The target was an RNA polymerase sigma-70 region 2 domain-containing protein from an unclassified Streptomyces, and the sequence used may be a single domain of it.

Target sequence: MSSLTPDHAEARAQLELVFSKTYDLVLLTLTRLTAGDHAKAADLAEKVFVAAGHEYAHRTPGQWATWLRKTAGRVYDEDFLESCGVQP

Its site was helical, with hydrophobic residues such as L15, F19, Y23, F49 and V50 among the charged R12, E16, D24, D43 and E46. The binder was a 117-residue nanobody, numbered sequentially along its chain rather than by an antibody scheme.

Starting nanobody: QVQLVESGGGLVQSGDSLRLSCTASGRITRFRRMGWYRQAPGKRRELVADILIGGFTEYADSVKGRFTISRDNTKDTVYLQMNSLKPEDTAVYYCNALSFRTGENYWGKGTQVTVSS

Computed backbone of the complex, before any changes:
Amino acid sequence: MSSLTPDHAEARAQLELVFSKTYDLVLLTLTRLTAGDHAKAADLAEKVFVAAGHEYAHRTPGQWATWLRKTAGRVYDEDFLESCGVQP
Amino acid sequence: QVQLVESGGGLVQSGDSLRLSCTASGRITRFRRMGWYRQAPGKRRELVADILIGGFTEYADSVKGRFTISRDNTKDTVYLQMNSLKPEDTAVYYCNALSFRTGENYWGKGTQVTVSS
Repeated sequence: MSSLTPDHAEARAQLELVFSKTYDLVLLTLTRLTAGDHAKAADLAEKVFVAAGHEYAHRTPGQWATWLRKTAGRVYDEDFLESCGVQP
Repeated sequence: QVQLVESGGGLVQSGDSLRLSCTASGRITRFRRMGWYRQAPGKRRELVADILIGGFTEYADSVKGRFTISRDNTKDTVYLQMNSLKPEDTAVYYCNALSFRTGENYWGKGTQVTVSS
């Protein structure tokens, strides 16, 4: 539903550009959520960008910052619950 | 300053497998791209495989289907699994990493892979 979807080589280059432009936003968000635990924040940032790579086909460049910030929150919440031993 | 140390090279026979490792002296999550290049005697250094922080991979055509790049953030290590090795894969293999902030490339010293027929 989008003849505007870039080919593979262009899509990869655009994704790399998005990542390089948004890394500081994601890291800042996670550093705040982890109360200054920079090592944990960097590890969670990786999970955020892995999720972004899976979602590439569903986003335009203008929506990435909002999506990444929300995704950082979800990744942090999931990690926090796991660290607390939450059982179903 | 980050150091990249390659290991896992060696002398093998055609058809064998090897796994190369590249371990960083710091967290590999600081790099937006890590990868492997190779250089055979008398040839230019060429890309073998790389991986973006988001999991996107790219492979040279000559290695597609035989080589697999992966990363393990808990060990700050990137791997290159090399299957079905051929004599033309003989080269020094170099680890490369591209940092987010500075855009600097970091290179390892290389590890030799030799594939006999």

All structures and effects on binding described here were computed, not measured. In the starting model, the nanobody's L52, I53, F56 and F100 supplied hydrophobic contacts. Its D50 and E58 paired with target R12, its R32 and R33 with E16, its R27 with D43 and its R71 with E46. A script chose the replacements, making each mutant from the baseline, meaning the best design so far. Replacements always refer to the nanobody.

## Mutant 1: F56I

Modeling suggested that, upon F56I, the nanobody retained about the same affinity. In CDR2, F56 had rested against target R12 and L15, whereas isoleucine met R12 and Y56. An aromatic ring therefore seemed dispensable here, but the baseline stayed as it was.

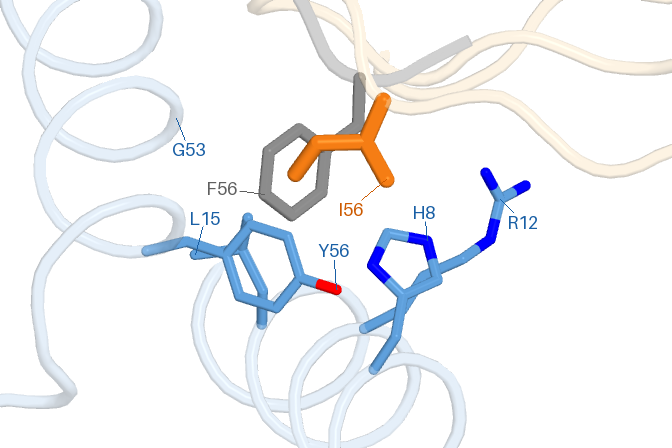
F56I beside target R12, L15 and Y56, with the old side chain gray, the new one orange and target residues blue. Throughout, dashed lines are the polar contacts of just the one model drawn; the discussion ignores those that don't recur across predictions.

## Mutant 2: R33Y, I53V, F100V

Scoring R33Y, I53V and F100V together suggested poorer binding, and they were discarded. In the baseline, R33 had paired with target E16, I53 had contacted F19, E46 and F49, and F100 had covered F19, S20 and Y23. The mutant could not be placed reliably. Losing a charge while shrinking two hydrophobic side chains may have cost too much, though no single cause was isolated.

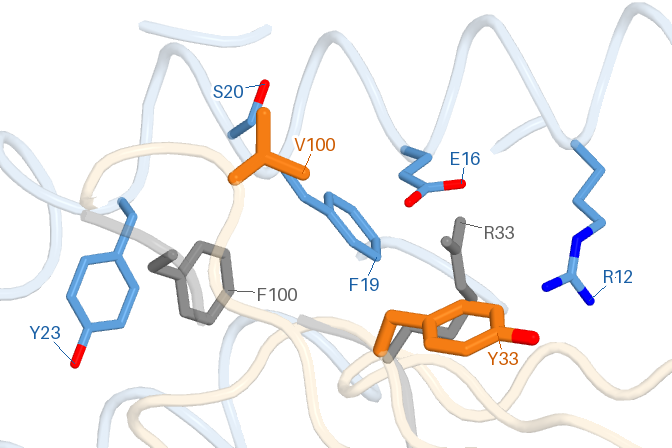
F100V and R33Y near target R12, E16, F19 and Y23, with the mutant laid onto the earlier pose.

## Mutant 3: F56L, G103R

With F56L and G103R, the predicted interaction was reinforced, and this mutant became the baseline. L56 stayed against target R12 and added a backbone hydrogen bond to it, while position 103 in CDR3 made no consistent contact before or after. Elsewhere, nanobody F100 reached target F49 and R101 reached Y23, although R32 left S20 and R71 lost its salt bridge to E46. Better seating on the aromatic residues may have outweighed those losses, but neither replacement could be credited alone.

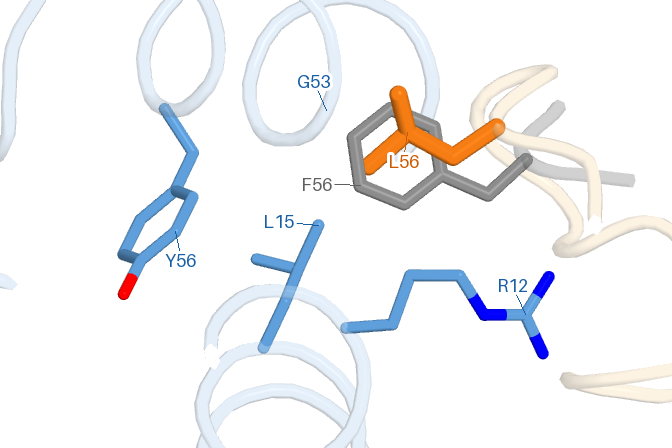
F56L among target R12, L15, G53 and Y56.

## Mutant 4: R32Y

When R32Y was introduced, the computed verdict was impairment, so arginine stayed. R32, in CDR1, had leaned on target F19. Tyrosine touched both F19 and E16, and nanobody R103 gained contact with S20. The added contacts did not explain the decline, though a positive charge near the acidic E16 may have been worth more.

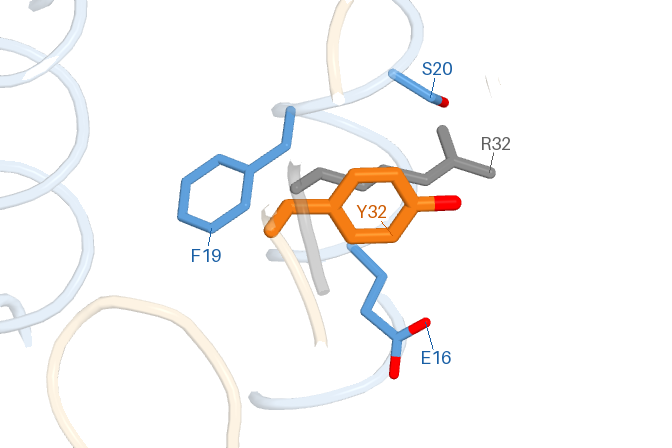
R32Y next to target E16, F19 and S20.

## Mutant 5: R27Y, I51E

Upon R27Y and I51E, the modeled nanobody lost affinity, and neither was kept. R27 in CDR1 gave up its salt bridge to target D43 for a tyrosine that only grazed A39. Position 51 in CDR2 remained marginal to R12. Nanobody R30 picked up salt bridges to D43 and E46, and R32 hydrogen-bonded to the E16 backbone. However, T29 left E46 and I53 left F49, suggesting that the new polar contacts did not repay the lost packing.

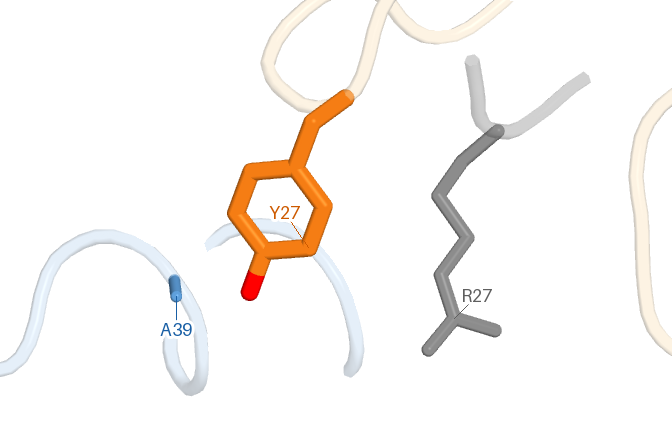
R27Y near target A39, with the old binder laid onto the new pose.

## Mutant 6: R27H

Predictions for R27H suggested essentially unchanged binding, and the baseline stood. The salt bridge to target D43 disappeared, and histidine found no lasting partner. That bridge apparently contributed little, as is common when water competes for a charged pair.

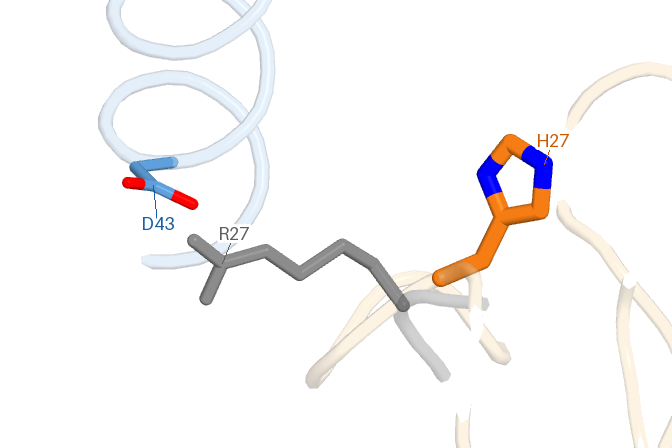
R27H and target D43.

## Mutant 7: L52F, G54D

Due to L52F and G54D, the predicted interaction was severely undermined, and both were dropped. In CDR2, L52 had nestled against target R12, E16 and F19, while G54 had skimmed V50 and G53. No dependable pose emerged for the mutant. A bulkier ring could have crowded the first spot, or aspartate could have forced a charge against the second.

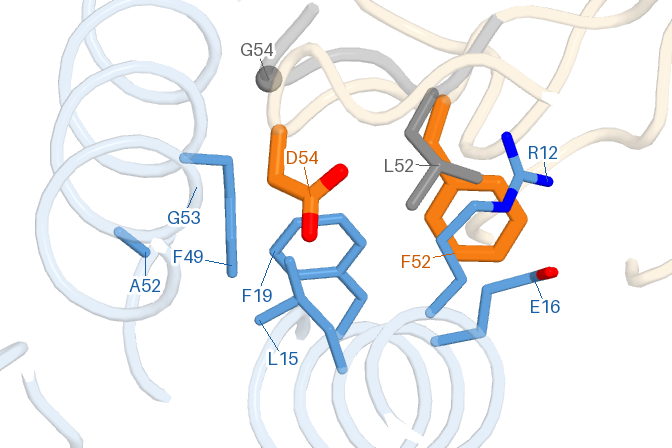
L52F and G54D near target R12, E16, F19, F49 and G53, with the mutant laid onto the earlier pose.

## Mutant 8: R32N, L52Q

For R32N with L52Q, the computed verdict was severe impairment, leaving the baseline in place. Both original side chains had touched target F19, with L52 also meeting R12 and E16. The mutant's placement was uncertain, but two polar amides would plausibly cover an aromatic ring less well than leucine and the long stem of arginine.

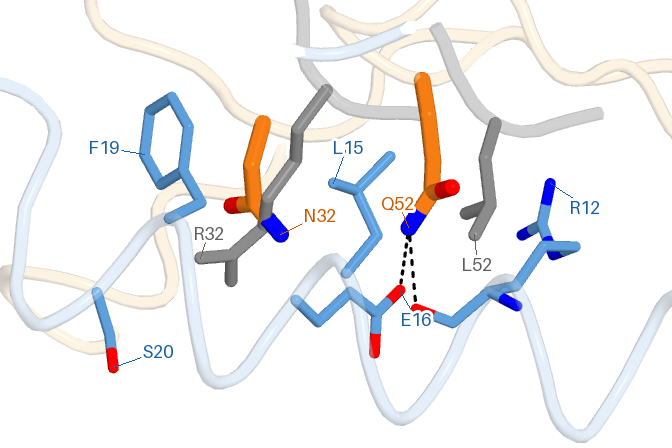
L52Q and R32N around target R12, L15, E16, F19 and S20.

## Mutant 9: I51T, I53L, G54D

Modeling indicated that, upon I51T, I53L and G54D, the nanobody lost much of its affinity, so none was adopted. I53 had lain against target F19 and F49, while I51 and G54 had made only glancing contacts. The new contacts could not be trusted. G54D had now appeared in two large declines, which made it a suspect without isolating it.

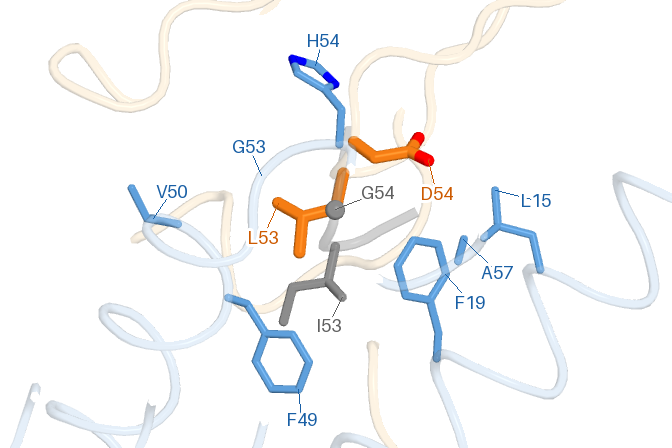
I53L and G54D near target F19, F49, V50, G53 and H54.

## Mutant 10: I51H

Scoring I51H suggested far poorer binding, and isoleucine was retained. I51 had only brushed target R12, yet the mutant had no well-defined position on the target. Lost contact could hardly explain this. The residue usually points into a nanobody's core, so it may have supported the shape of CDR2, which would also fit the declines involving I51E and I51T.

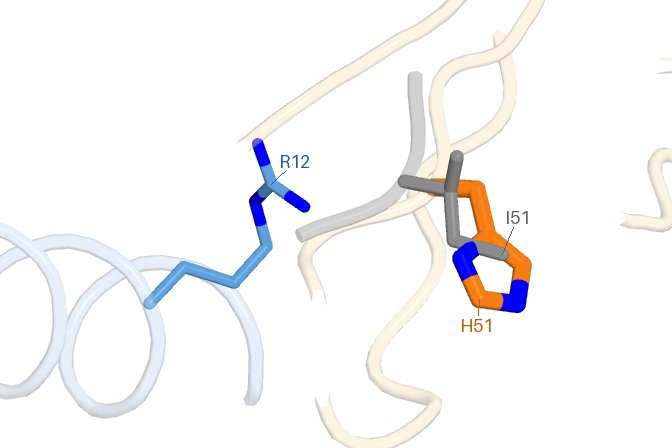
I51H and target R12.

## Mutant 11: I53V

I53V strengthened the predicted interaction and gave the next baseline. Isoleucine had contacted target F19 and F49, whereas valine contacted F19 and V50. Nanobody T29 also reached V50, R32 regained S20, and R103 took over a salt bridge to D24 from R101. Removing one carbon seemed to let the loops settle differently while keeping this spot hydrophobic. The same replacement had been part of mutant 2, a reminder that a combination says little about each member.

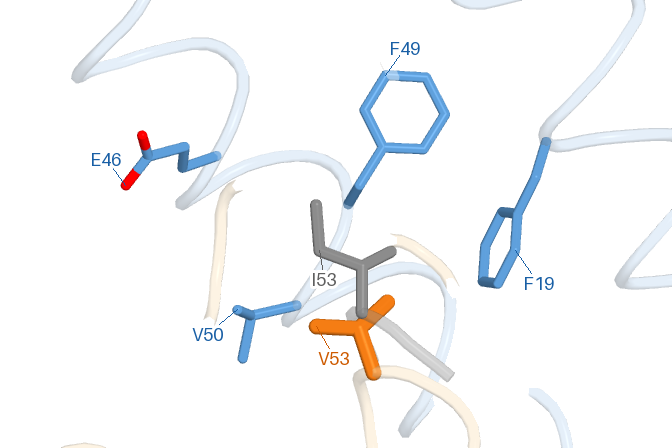
I53V among target F19, E46, F49 and V50.

## Mutant 12: R30K, L52M

With R30K and L52M introduced, binding was expected to be impaired, and the pair was set aside. Position 30 in CDR1 remained at the fringe of target E46. M52 kept leucine's contacts with R12, E16 and F19 and added L15, while nanobody R32 formed a salt bridge to E16. These gains left the result unexplained, although flexible methionine may pay more to hold one shape.

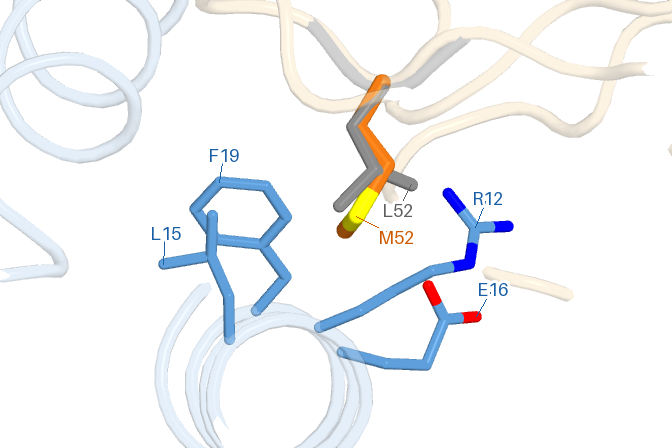
L52M against target R12, L15, E16 and F19.

## Mutant 13: R32Y

Upon R32Y, now on the newer baseline, the modeled affinity fell sharply, and arginine again stayed. R32 had touched target F19 and S20, but tyrosine kept only F19, and nanobody R101 lost its contact with Y23. Two isolated tests thus agreed, suggesting that a long, flexible cation suited this position better than a rigid ring.

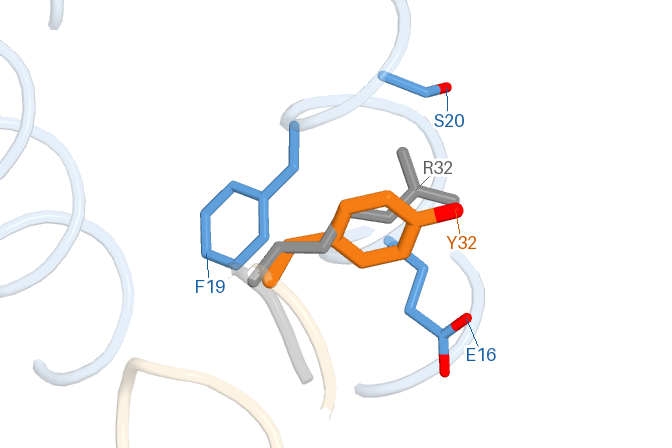
R32Y beside target E16, F19 and S20.

## Mutant 14: R32E, V53I, L56S

Scoring R32E, V53I and L56S pointed to much poorer binding, and all were rejected. The baseline had used R32 on target F19 and S20, V53 on F19 and V50, and L56 on H8 and R12. The mutant yielded no credible complex. Glutamate may have repelled target E16, serine offered little hydrophobic surface, and V53I undid an earlier gain, so any of them could have contributed.

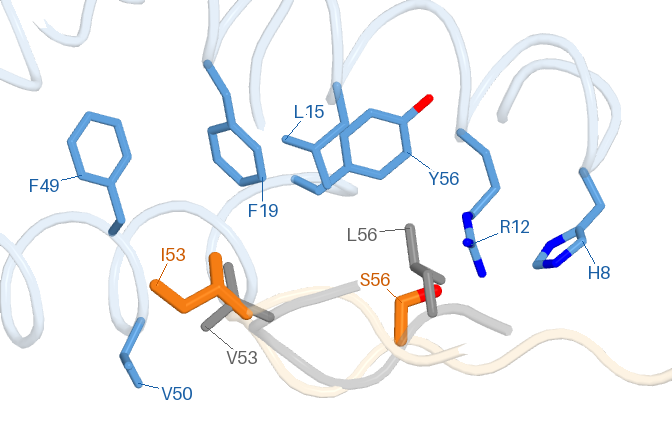
V53I and L56S near target H8, R12, F19, F49 and V50.

## Mutant 15: R30N, R33K, R101K

Due to R30N, R33K and R101K, the computed interaction was greatly weakened, and the baseline held. N30 lost a faint contact with target E46, and K101 no longer lay on Y23. K33 preserved the salt bridge to E16 but sat near the like-charged R12. Nanobody V53 and N73 gained contacts with E46, while R27 and T29 lost their polar bonds to it and T29 left V50. Loosening both CDR1 and CDR3 probably mattered.

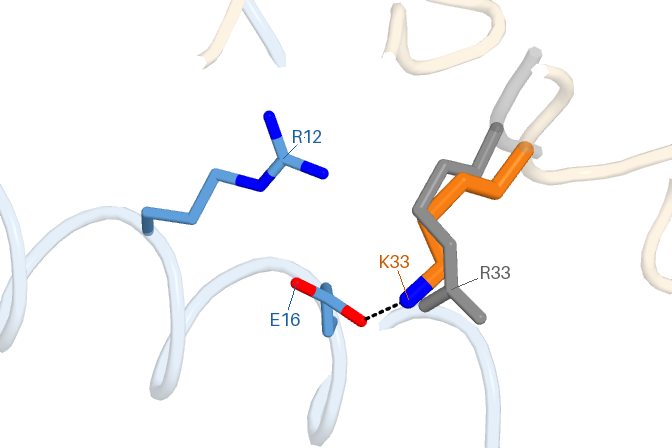
R33K with target R12 and E16.

## Mutant 16: R27K, T57N, R101V

The predicted verdict on R27K, T57N and R101V was impairment, so they were not carried forward. R27 had bridged target D43 and E46, whereas lysine hardly reached E46. N57 kept the hydrogen bond to H8, as a backbone bond allows, and V101 still touched Y23. The lost bridges were the visible change, but the neutral result for R27H cautioned against blaming them alone.

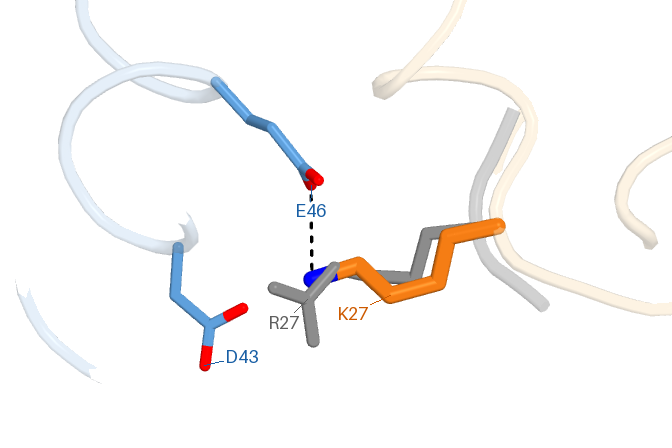
R27K near target D43 and E46.

## Mutant 17: R33K, V53L, F100L

Modeling suggested that, upon R33K, V53L and F100L, the nanobody gained affinity, and all three were kept. K33 held the salt bridge to target E16 despite its proximity to R12. L53 added F49 to valine's contacts with F19 and V50, and L100 preserved phenylalanine's contacts with F19, Y23 and F49. Nanobody L56 also reached A11. The leucines may have fitted the hydrophobic patch better together, though individual contributions were not separated.

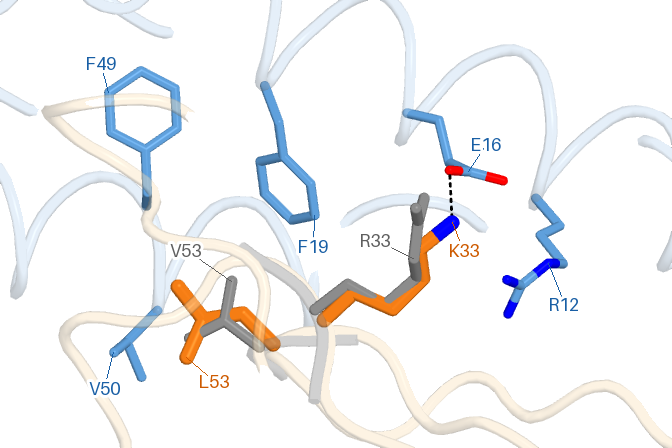
V53L and R33K with target R12, E16, F19, F49 and V50.

## The resulting design

Mutant 17 was the best design overall, differing from the start by R33K, I53L, F56L, F100L and G103R. Its predicted binding was far better than the starting nanobody's, and its modeled interface was moderately confident.

Final nanobody: QVQLVESGGGLVQSGDSLRLSCTASGRITRFRKMGWYRQAPGKRRELVADILLGGLTEYADSVKGRFTISRDNTKDTVYLQMNSLKPEDTAVYYCNALSLRTRENYWGKGTQVTVSS

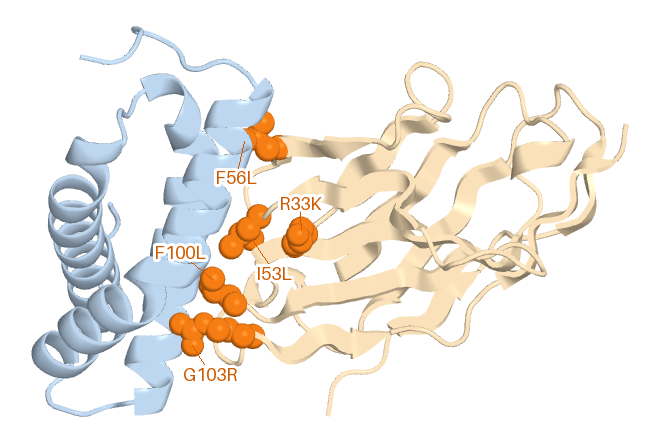
The whole final complex, with the target pale blue, the binder pale orange and the side chains that differ from the start as orange spheres.

## What the predictions favored

The predictions favored hydrophobic coverage of target F19 and its neighbors L15, Y23, F49 and V50, supplied by leucines at nanobody positions 52, 53 and 100. Valine also served at 53. Another leucine at 56 covered target H8, A11, R12 and Y56. Around this core, the best model matched the target's charges: nanobody D50 and E58 paired with R12, a positive residue at 33 with E16, and R103 with D24. Nanobody R27 and T29 engaged target E46, although R27 had proved replaceable by histidine on an earlier baseline.

The clearest things to avoid were tyrosine in place of nanobody R32 and histidine in place of I51, both tested alone. Evidence from combinations also argued for keeping L52, leaving G54 small and uncharged, and avoiding serine at 56. Throughout, the predictions appeared to reward well-fitted aliphatic side chains and a supported CDR2 loop more reliably than extra contacts alone.